The target was a response regulator from Adhaeribacter, or possibly one domain of it.

Target sequence: MPMIPQVFIIDDDEMSCYLTRFMLKLQQAASDIVTYFDAEEALKAIETGLEQGNLPNLILLDLNMPHLDGWEFLDALAPLEEKLTNKLKIFILTSSVDPYDEERSRAYSLVSGFLPKPLSAETANLFKQQFGVNNNE

Starting minibinder: DEEEEVEEKKEKLKKMFVEFAKDNGKFDKLSDEEIERIMEYYDPVFKEIAKYFDDDDNWDDLKELFRAFVKVWKRK

All structures and outcomes below were computed rather than measured, and real binding may differ.

Trial 1 introduced E48L/L62P/V72M into the binder's second and third helices. The starting design, which served as the reference, could not be placed reliably on the target, so the original residues had no assignable partners. The mutations were predicted to be harmful. The variant also lacked a dependable pose, so contacts offered no explanation, although a proline within helix 3 may have disrupted its backbone hydrogen bonding.

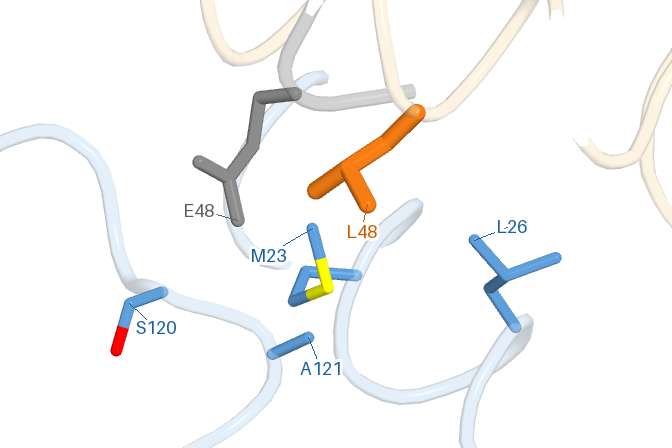
E48L near target Met23, Leu26, Ser120 and Ala121, with the old side chain in gray, the new one in orange and the target's residues in blue. Only one of the repeated predictions is pictured each time, with dashes for its possible hydrogen bonds; a bond that most other predictions lack is treated as absent in the text.

Trial 2 made F69M/R75K in helix 3 of the same unplaced design. This variant was a far better predicted binder and became the reference. It adopted a defined pose, with binder Met69 against target Met15 and binder Lys75 forming a salt bridge to target Glu14. Flexible methionine may have fitted where a rigid ring could not, but the two contributions were not separated.

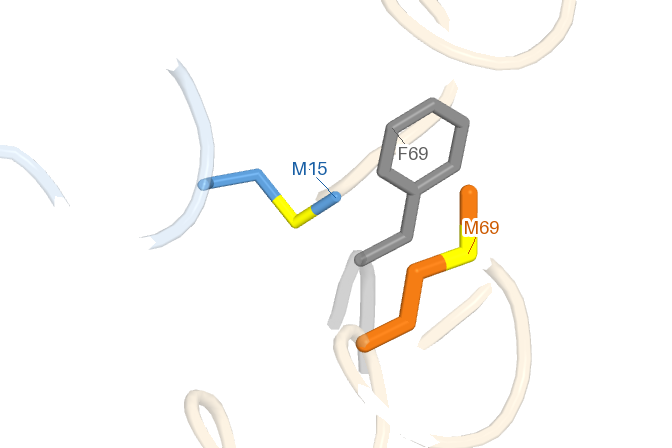
F69M beside target Met15.

In trial 3, D57E/L62M/L65I changed a loop aspartate that touched target Leu26 and two helix 3 leucines. Both leucines lay against target Phe22, and binder Leu65 also reached target Met15 and Tyr18. The combination was computed to be strongly unfavorable. Binder Met62 and Ile65 kept these partners, but Glu57 made no stable contact. Binder Tyr52 traded target Ser120 for Leu26, binder Phe53 left target Phe22, and binder Glu64 lost its salt bridge to target Arg21. Reshaping the central side chains may have displaced their neighbors.

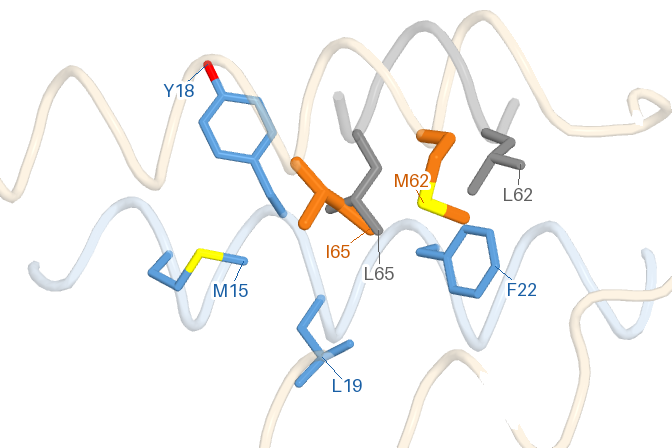
L65I and L62M with target Met15, Tyr18, Leu19 and Phe22.

Trial 4 tested F53M/D57V/D61V. The binder's loop residues Phe53 and Asp57 had rested on target Phe22 and Leu26, respectively, while Asp61 in helix 3 touched target Phe22 and paired with target Lys25. The result was a poorer predicted binder. Neither new loop residue held onto the target, and binder Val61 kept the packing without the salt bridge. Interactions were given up with nothing in return, which probably explained the decline.

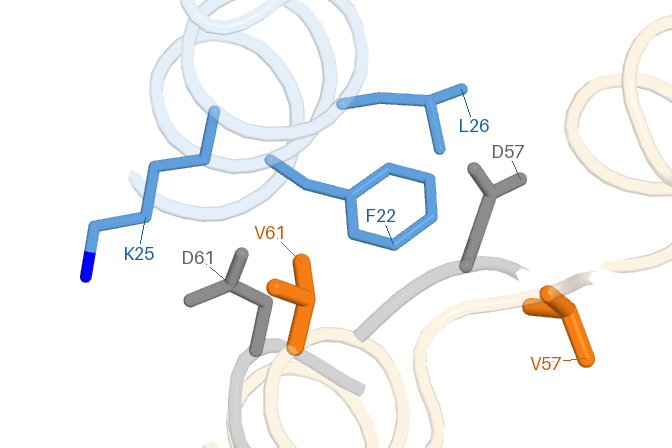
D61V and D57V with target Phe22, Lys25 and Leu26.

The mutations of trial 5 were D57Q/E64D/A68L. Binder Asp57 had touched target Leu26, and along helix 3, Glu64 had paired with target Arg21 and Lys25 while Ala68 lay against target Tyr18. The set was predicted to be very harmful. Binder Gln57 retained its partner, Leu68 spread across target Glu14, Met15 and Tyr18, and the backbone at binder Asp61's contact with target Tyr18 contributed a new hydrogen bond. However, binder Asp64 lost both salt bridges and only grazed target Tyr18. Binder Tyr52 let go of target Ser120 and its hydrogen bond to Glu122, and binder Phe53 left target Phe22. A shorter acid and a bulkier side chain at 68 may together have shifted the pose.

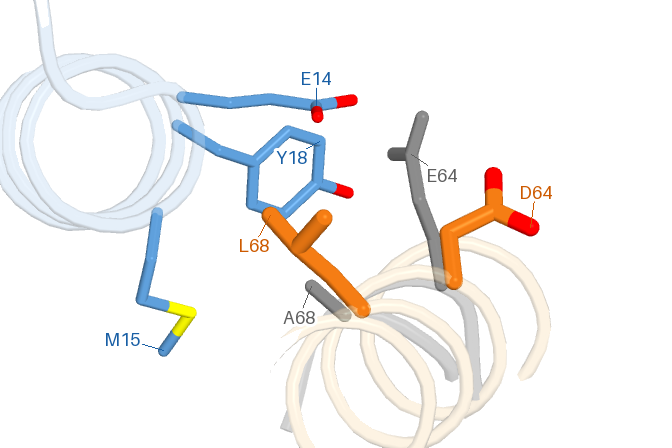
A68L and E64D with target Glu14, Met15 and Tyr18, the old binder superimposed on the new pose.

Trial 6, D61W/K75N, replaced two charged residues of helix 3. Binder Asp61 had contacted target Phe22 and paired with Lys25, and binder Lys75 had paired with target Glu14. The variant was a much poorer predicted binder, and no reliable pose remained. Neither replacement could form a salt bridge, and tryptophan may have been too large for its site.

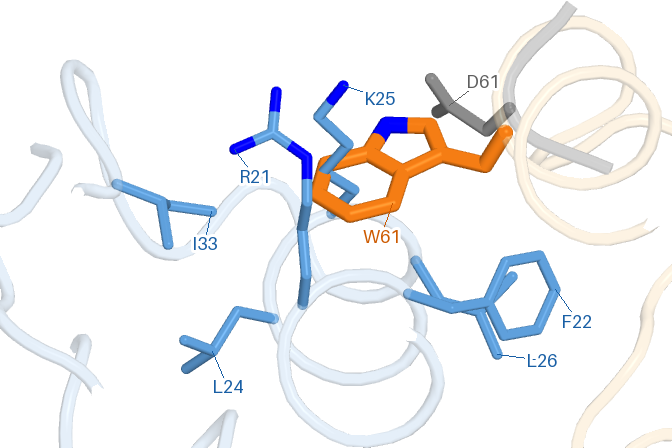
D61W near target Arg21, Phe22, Leu24, Lys25, Leu26 and Ile33, the variant superimposed on the earlier pose.

For trial 7, F53L/M69Q altered the binder's loop contact with target Phe22 and its helix 3 contact with target Met15. The computed effect was highly unfavorable, and the binder's placement became uncertain. Glutamine resembles methionine in length but ends in a polar amide, plausibly a poor partner for a hydrophobic side chain. The loop mutation could also have contributed.

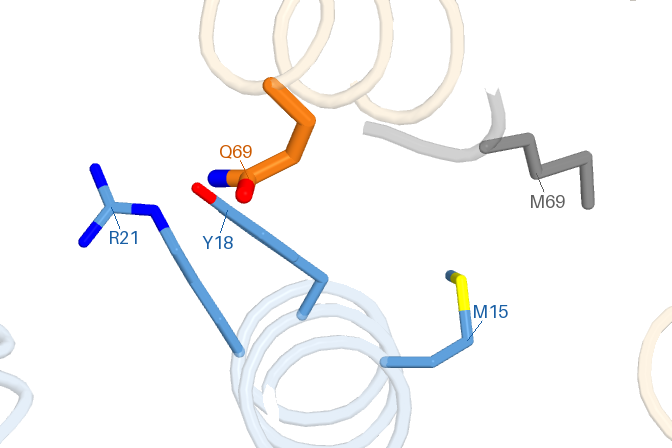
M69Q near target Met15, Tyr18 and Arg21, the variant superimposed on the earlier pose.

Trial 8 combined F53Y/L62W/E64N. Binder Phe53 and Leu62 had both leaned on target Phe22, and binder Glu64 had bridged target Arg21 and Lys25. These mutations were predicted to do considerable harm. Binder Trp62 still met target Phe22, but Tyr53 and Asn64 found no lasting partners. Binder Val72 gained target Met15, while binder Tyr52 and Asp61 lost their packing on target Ser120 and Lys25, respectively. Crowding around target Phe22 and removal of the acid were both plausible causes.

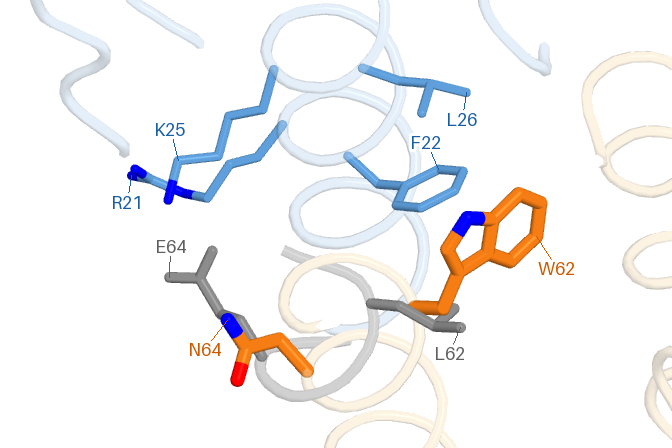
L62W and E64N with target Arg21, Phe22, Lys25 and Leu26.

In trial 9, I49V/F53V/N58H shrank two binder residues that touched target Phe22, one in helix 2 and one in the loop, and replaced a loop asparagine with no stable contact. The change was computed to be favorable and was carried forward in a new reference. Binder Val49 stayed on target Phe22, while Val53, His58 and Tyr52 all settled against target Leu26, which binder Asp57 released. Binder Tyr52 also gained a hydrogen bond to the backbone of target Ala121. Smaller side chains may have let the loop close around the target leucine.

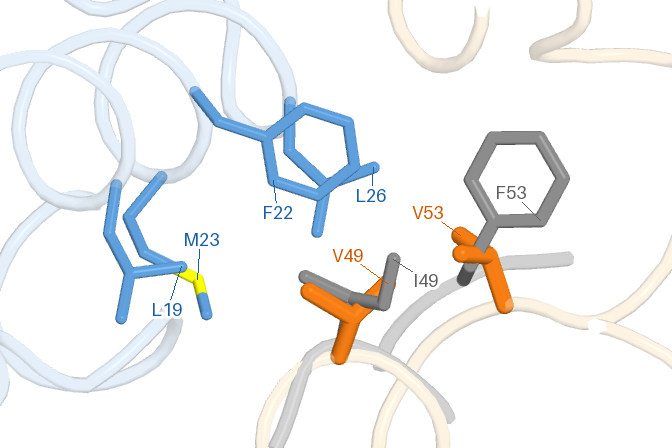
I49V and F53V with target Leu19, Phe22, Met23 and Leu26.

Trial 10 applied Y42A/V45I/E48L to helix 2, where binder Tyr42 and Val45 contacted target Met15 and binder Glu48 contacted target Pro118. This gave a poorer predicted binder. Binder Ala42 no longer reached the target, Ile45 kept its partner, and Leu48 added target Leu19. Binder Val72 picked up target Met15, and binder Tyr52 lost its bond to the target Ala121 backbone. The added hydrophobic contacts apparently did not compensate, perhaps because alanine left target Met15 partly uncovered.

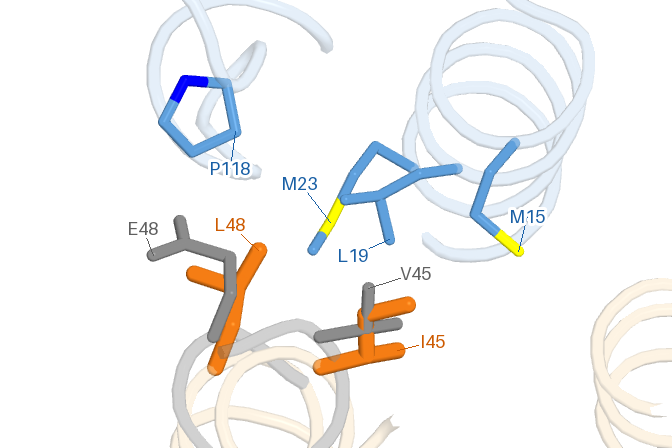
E48L and V45I with target Met15, Leu19, Met23 and Pro118.

Trial 11 examined Y42E/V53L/K75R, at binder positions that touched target Met15, Leu26 and Glu14, respectively. The mutations were predicted to be harmless but offered no gain, and the reference stood. Binder Glu42 still lay on target Met15 and Arg75 kept the salt bridge, whereas Leu53 only brushed target Phe22 and Leu26. Binder Glu64 added packing on target Arg21, binder Tyr52 lost target Leu26 and the Ala121 bond, and binder Leu65 left target Phe22. Those losses were apparently tolerable, and the result suggested that length sufficed at 42 and either basic residue at 75.

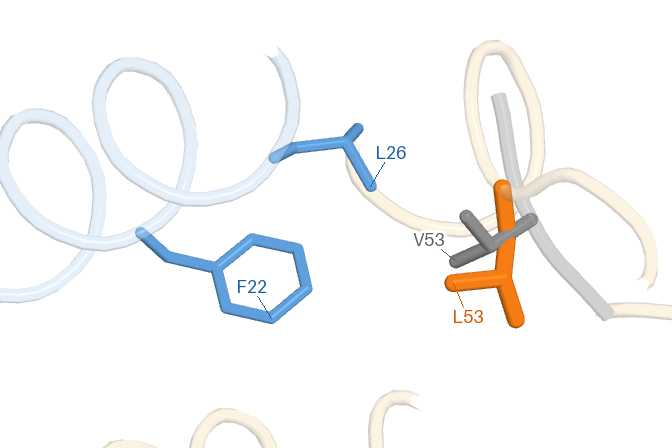
V53L with target Phe22 and Leu26.

In trial 12, E64Q/L65H/K75E changed three helix 3 residues. Binder Glu64 had paired with target Arg21 and Lys25, binder Leu65 had covered target Met15, Tyr18 and Phe22, and binder Lys75 had paired with target Glu14. The variant was computed to be severely unfavorable and had no trustworthy pose. Neutralizing an acid, placing a polar ring on a hydrophobic patch and facing target Glu14 with a like charge could each have been responsible.

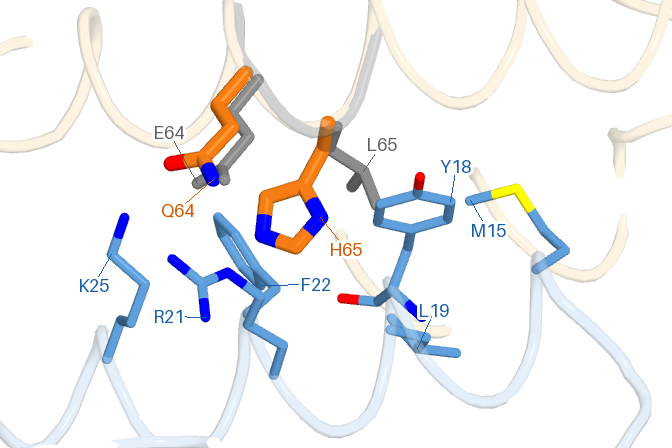
L65H and E64Q near target Met15, Tyr18, Leu19, Arg21, Phe22 and Lys25, the variant superimposed on the earlier pose.

Trial 13 introduced P44S/D61L/A68K. Binder Pro44 in helix 2 had no stable partner, Asp61 touched target Phe22 and paired with Lys25, and Ala68 touched target Tyr18. The set was predicted to be helpful, and the variant became the reference. Binder Leu61 gave up the salt bridge but packed against target Phe22, Lys25 and Leu26, the last of which valine had not reached in trial 4. Binder Lys68 stayed on target Tyr18, and Ser44 remained out of contact. Broader hydrophobic packing was a likely benefit, although removing proline may also have steadied helix 2.

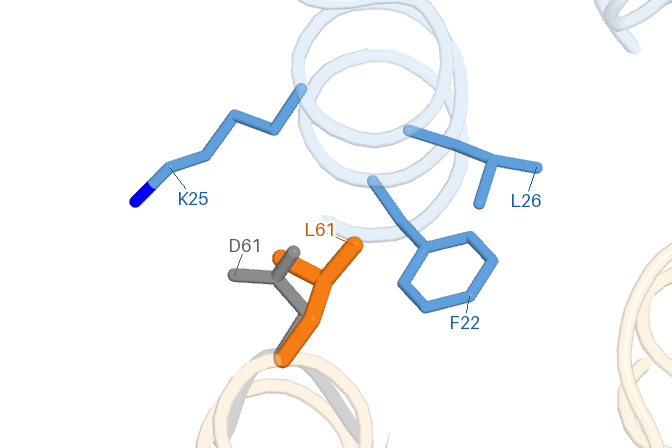
D61L with target Phe22, Lys25 and Leu26.

Trial 14 made V45F/Y52F in helix 2. Binder Val45 had touched target Met15, while Tyr52 lay against target Met23, Leu26, Ala121 and Glu122 and hydrogen-bonded to the latter two. Predicted binding was far poorer. Binder Phe52, lacking the hydroxyl, retained only its packing on target Ala121, and binder Phe45 moved onto target Leu19, Phe22 and Met23. Binder Tyr42 and Met69 gained target Leu19, and binder Glu48 shifted from target Pro118 to Ser120. The binder also lost the Glu64 salt bridge to target Arg21 and the Leu65 contact with target Met15. A bulky ring and a missing polar anchor probably combined to reseat it.

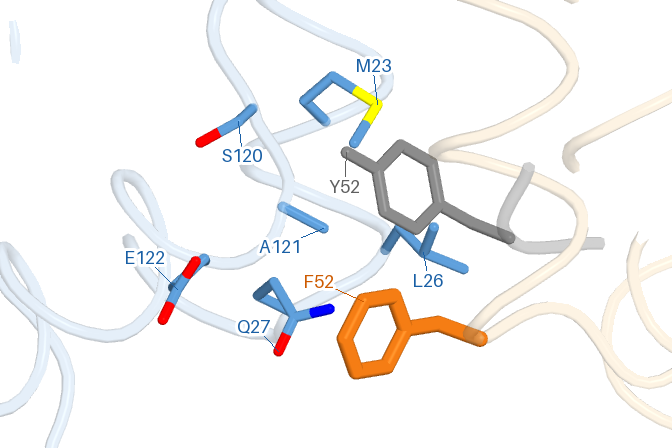
Y52F with target Met23, Leu26, Gln27, Ser120, Ala121 and Glu122.

The mutations in trial 15, E8R/D28N/D57E, fell in helix 1 and two loops, at binder residues without stable target contacts. Their computed effect was essentially neutral, leaving the reference in place. None of the replacements engaged the target either, which probably explained the tolerance.

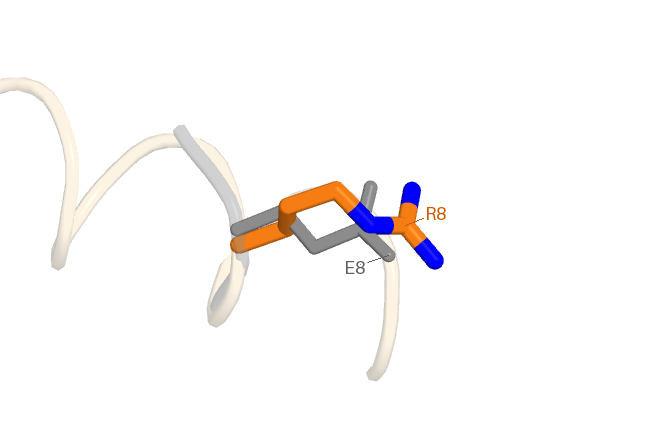
E8R, with no target residue close enough to be drawn.

Trial 16 tested E11K/H58K/L62I. Binder Glu11 in helix 1 had no stable partner, His58 rested on target Leu26, and Leu62 rested on target Phe22. The combination was predicted to be markedly harmful and was not kept. Binder Lys11 stayed out of contact and Lys58 kept target Leu26, but Ile62 hardly reached target Phe22. Binder Val45 slid from target Met15 to Leu19, and binder Lys68 gained target Glu14. Binder Tyr52 lost target Met23 and the Ala121 bond while forming one to target Gln27. Isoleucine's branching near the backbone may have loosened the central packing, though its effect was not isolated.

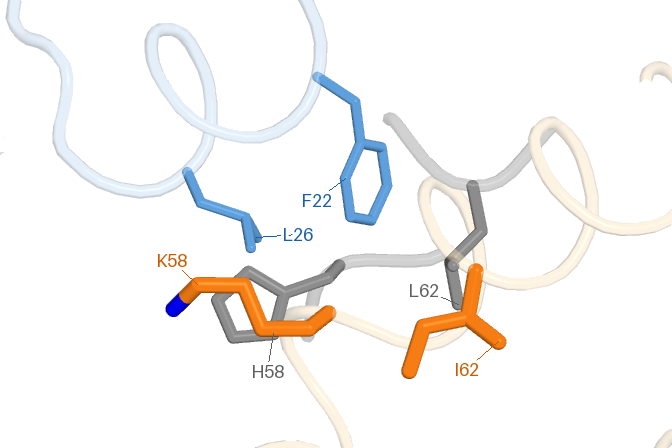
H58K and L62I with target Phe22 and Leu26.

The best design was the variant from trial 13, carrying P44S/I49V/F53V/N58H/D61L/A68K/M69's replacement of phenylalanine and R75K. It was a far better predicted binder than the starting design, with a confidently modelled interface.

Final sequence: DEEEEVEEKKEKLKKMFVEFAKDNGKFDKLSDEEIERIMEYYDSVFKEVAKYVDDDDHWDLLKELFRKMVKVWKKK

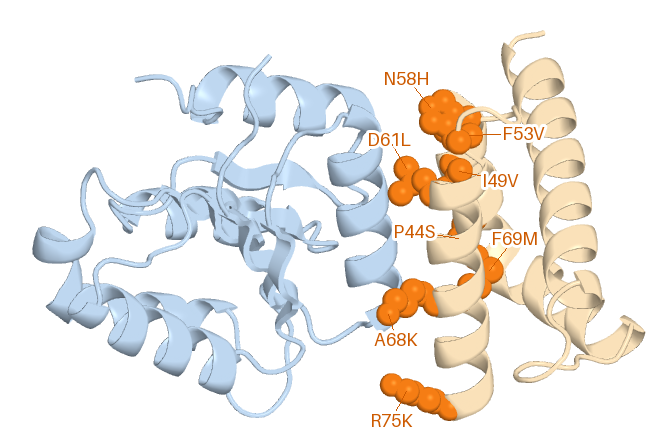
The final complex, with the target in pale blue, the binder in pale orange and side chains that differ from the start as orange spheres.

Taken together, the predictions favored covering the target's helical strip of Met15, Tyr18, Phe22 and Leu26 with mostly medium-sized hydrophobic side chains. Binder Val49, Leu61, Leu62 and Leu65 surrounded target Phe22, and binder Val53 and His58 joined Leu61 on target Leu26. Binder Tyr42, Val45, Leu65 and Met69 covered target Met15, while binder Leu65, Lys68 and Val72 met target Tyr18. Around this core, the predictions favored a glutamate at binder position 64 for target Arg21 and Lys25, a basic residue at 75 for target Glu14, and a tyrosine at 52 that could both pack and hydrogen-bond near target Ala121 and Glu122.

They disfavored variants with large aromatic residues at binder positions 45, 61 or 62, polar residues at 65 or 69, any tested replacement of Leu62 or Glu64, or no positive charge at 75. Because every trial combined mutations, these preferences were inferred from patterns rather than established one position at a time.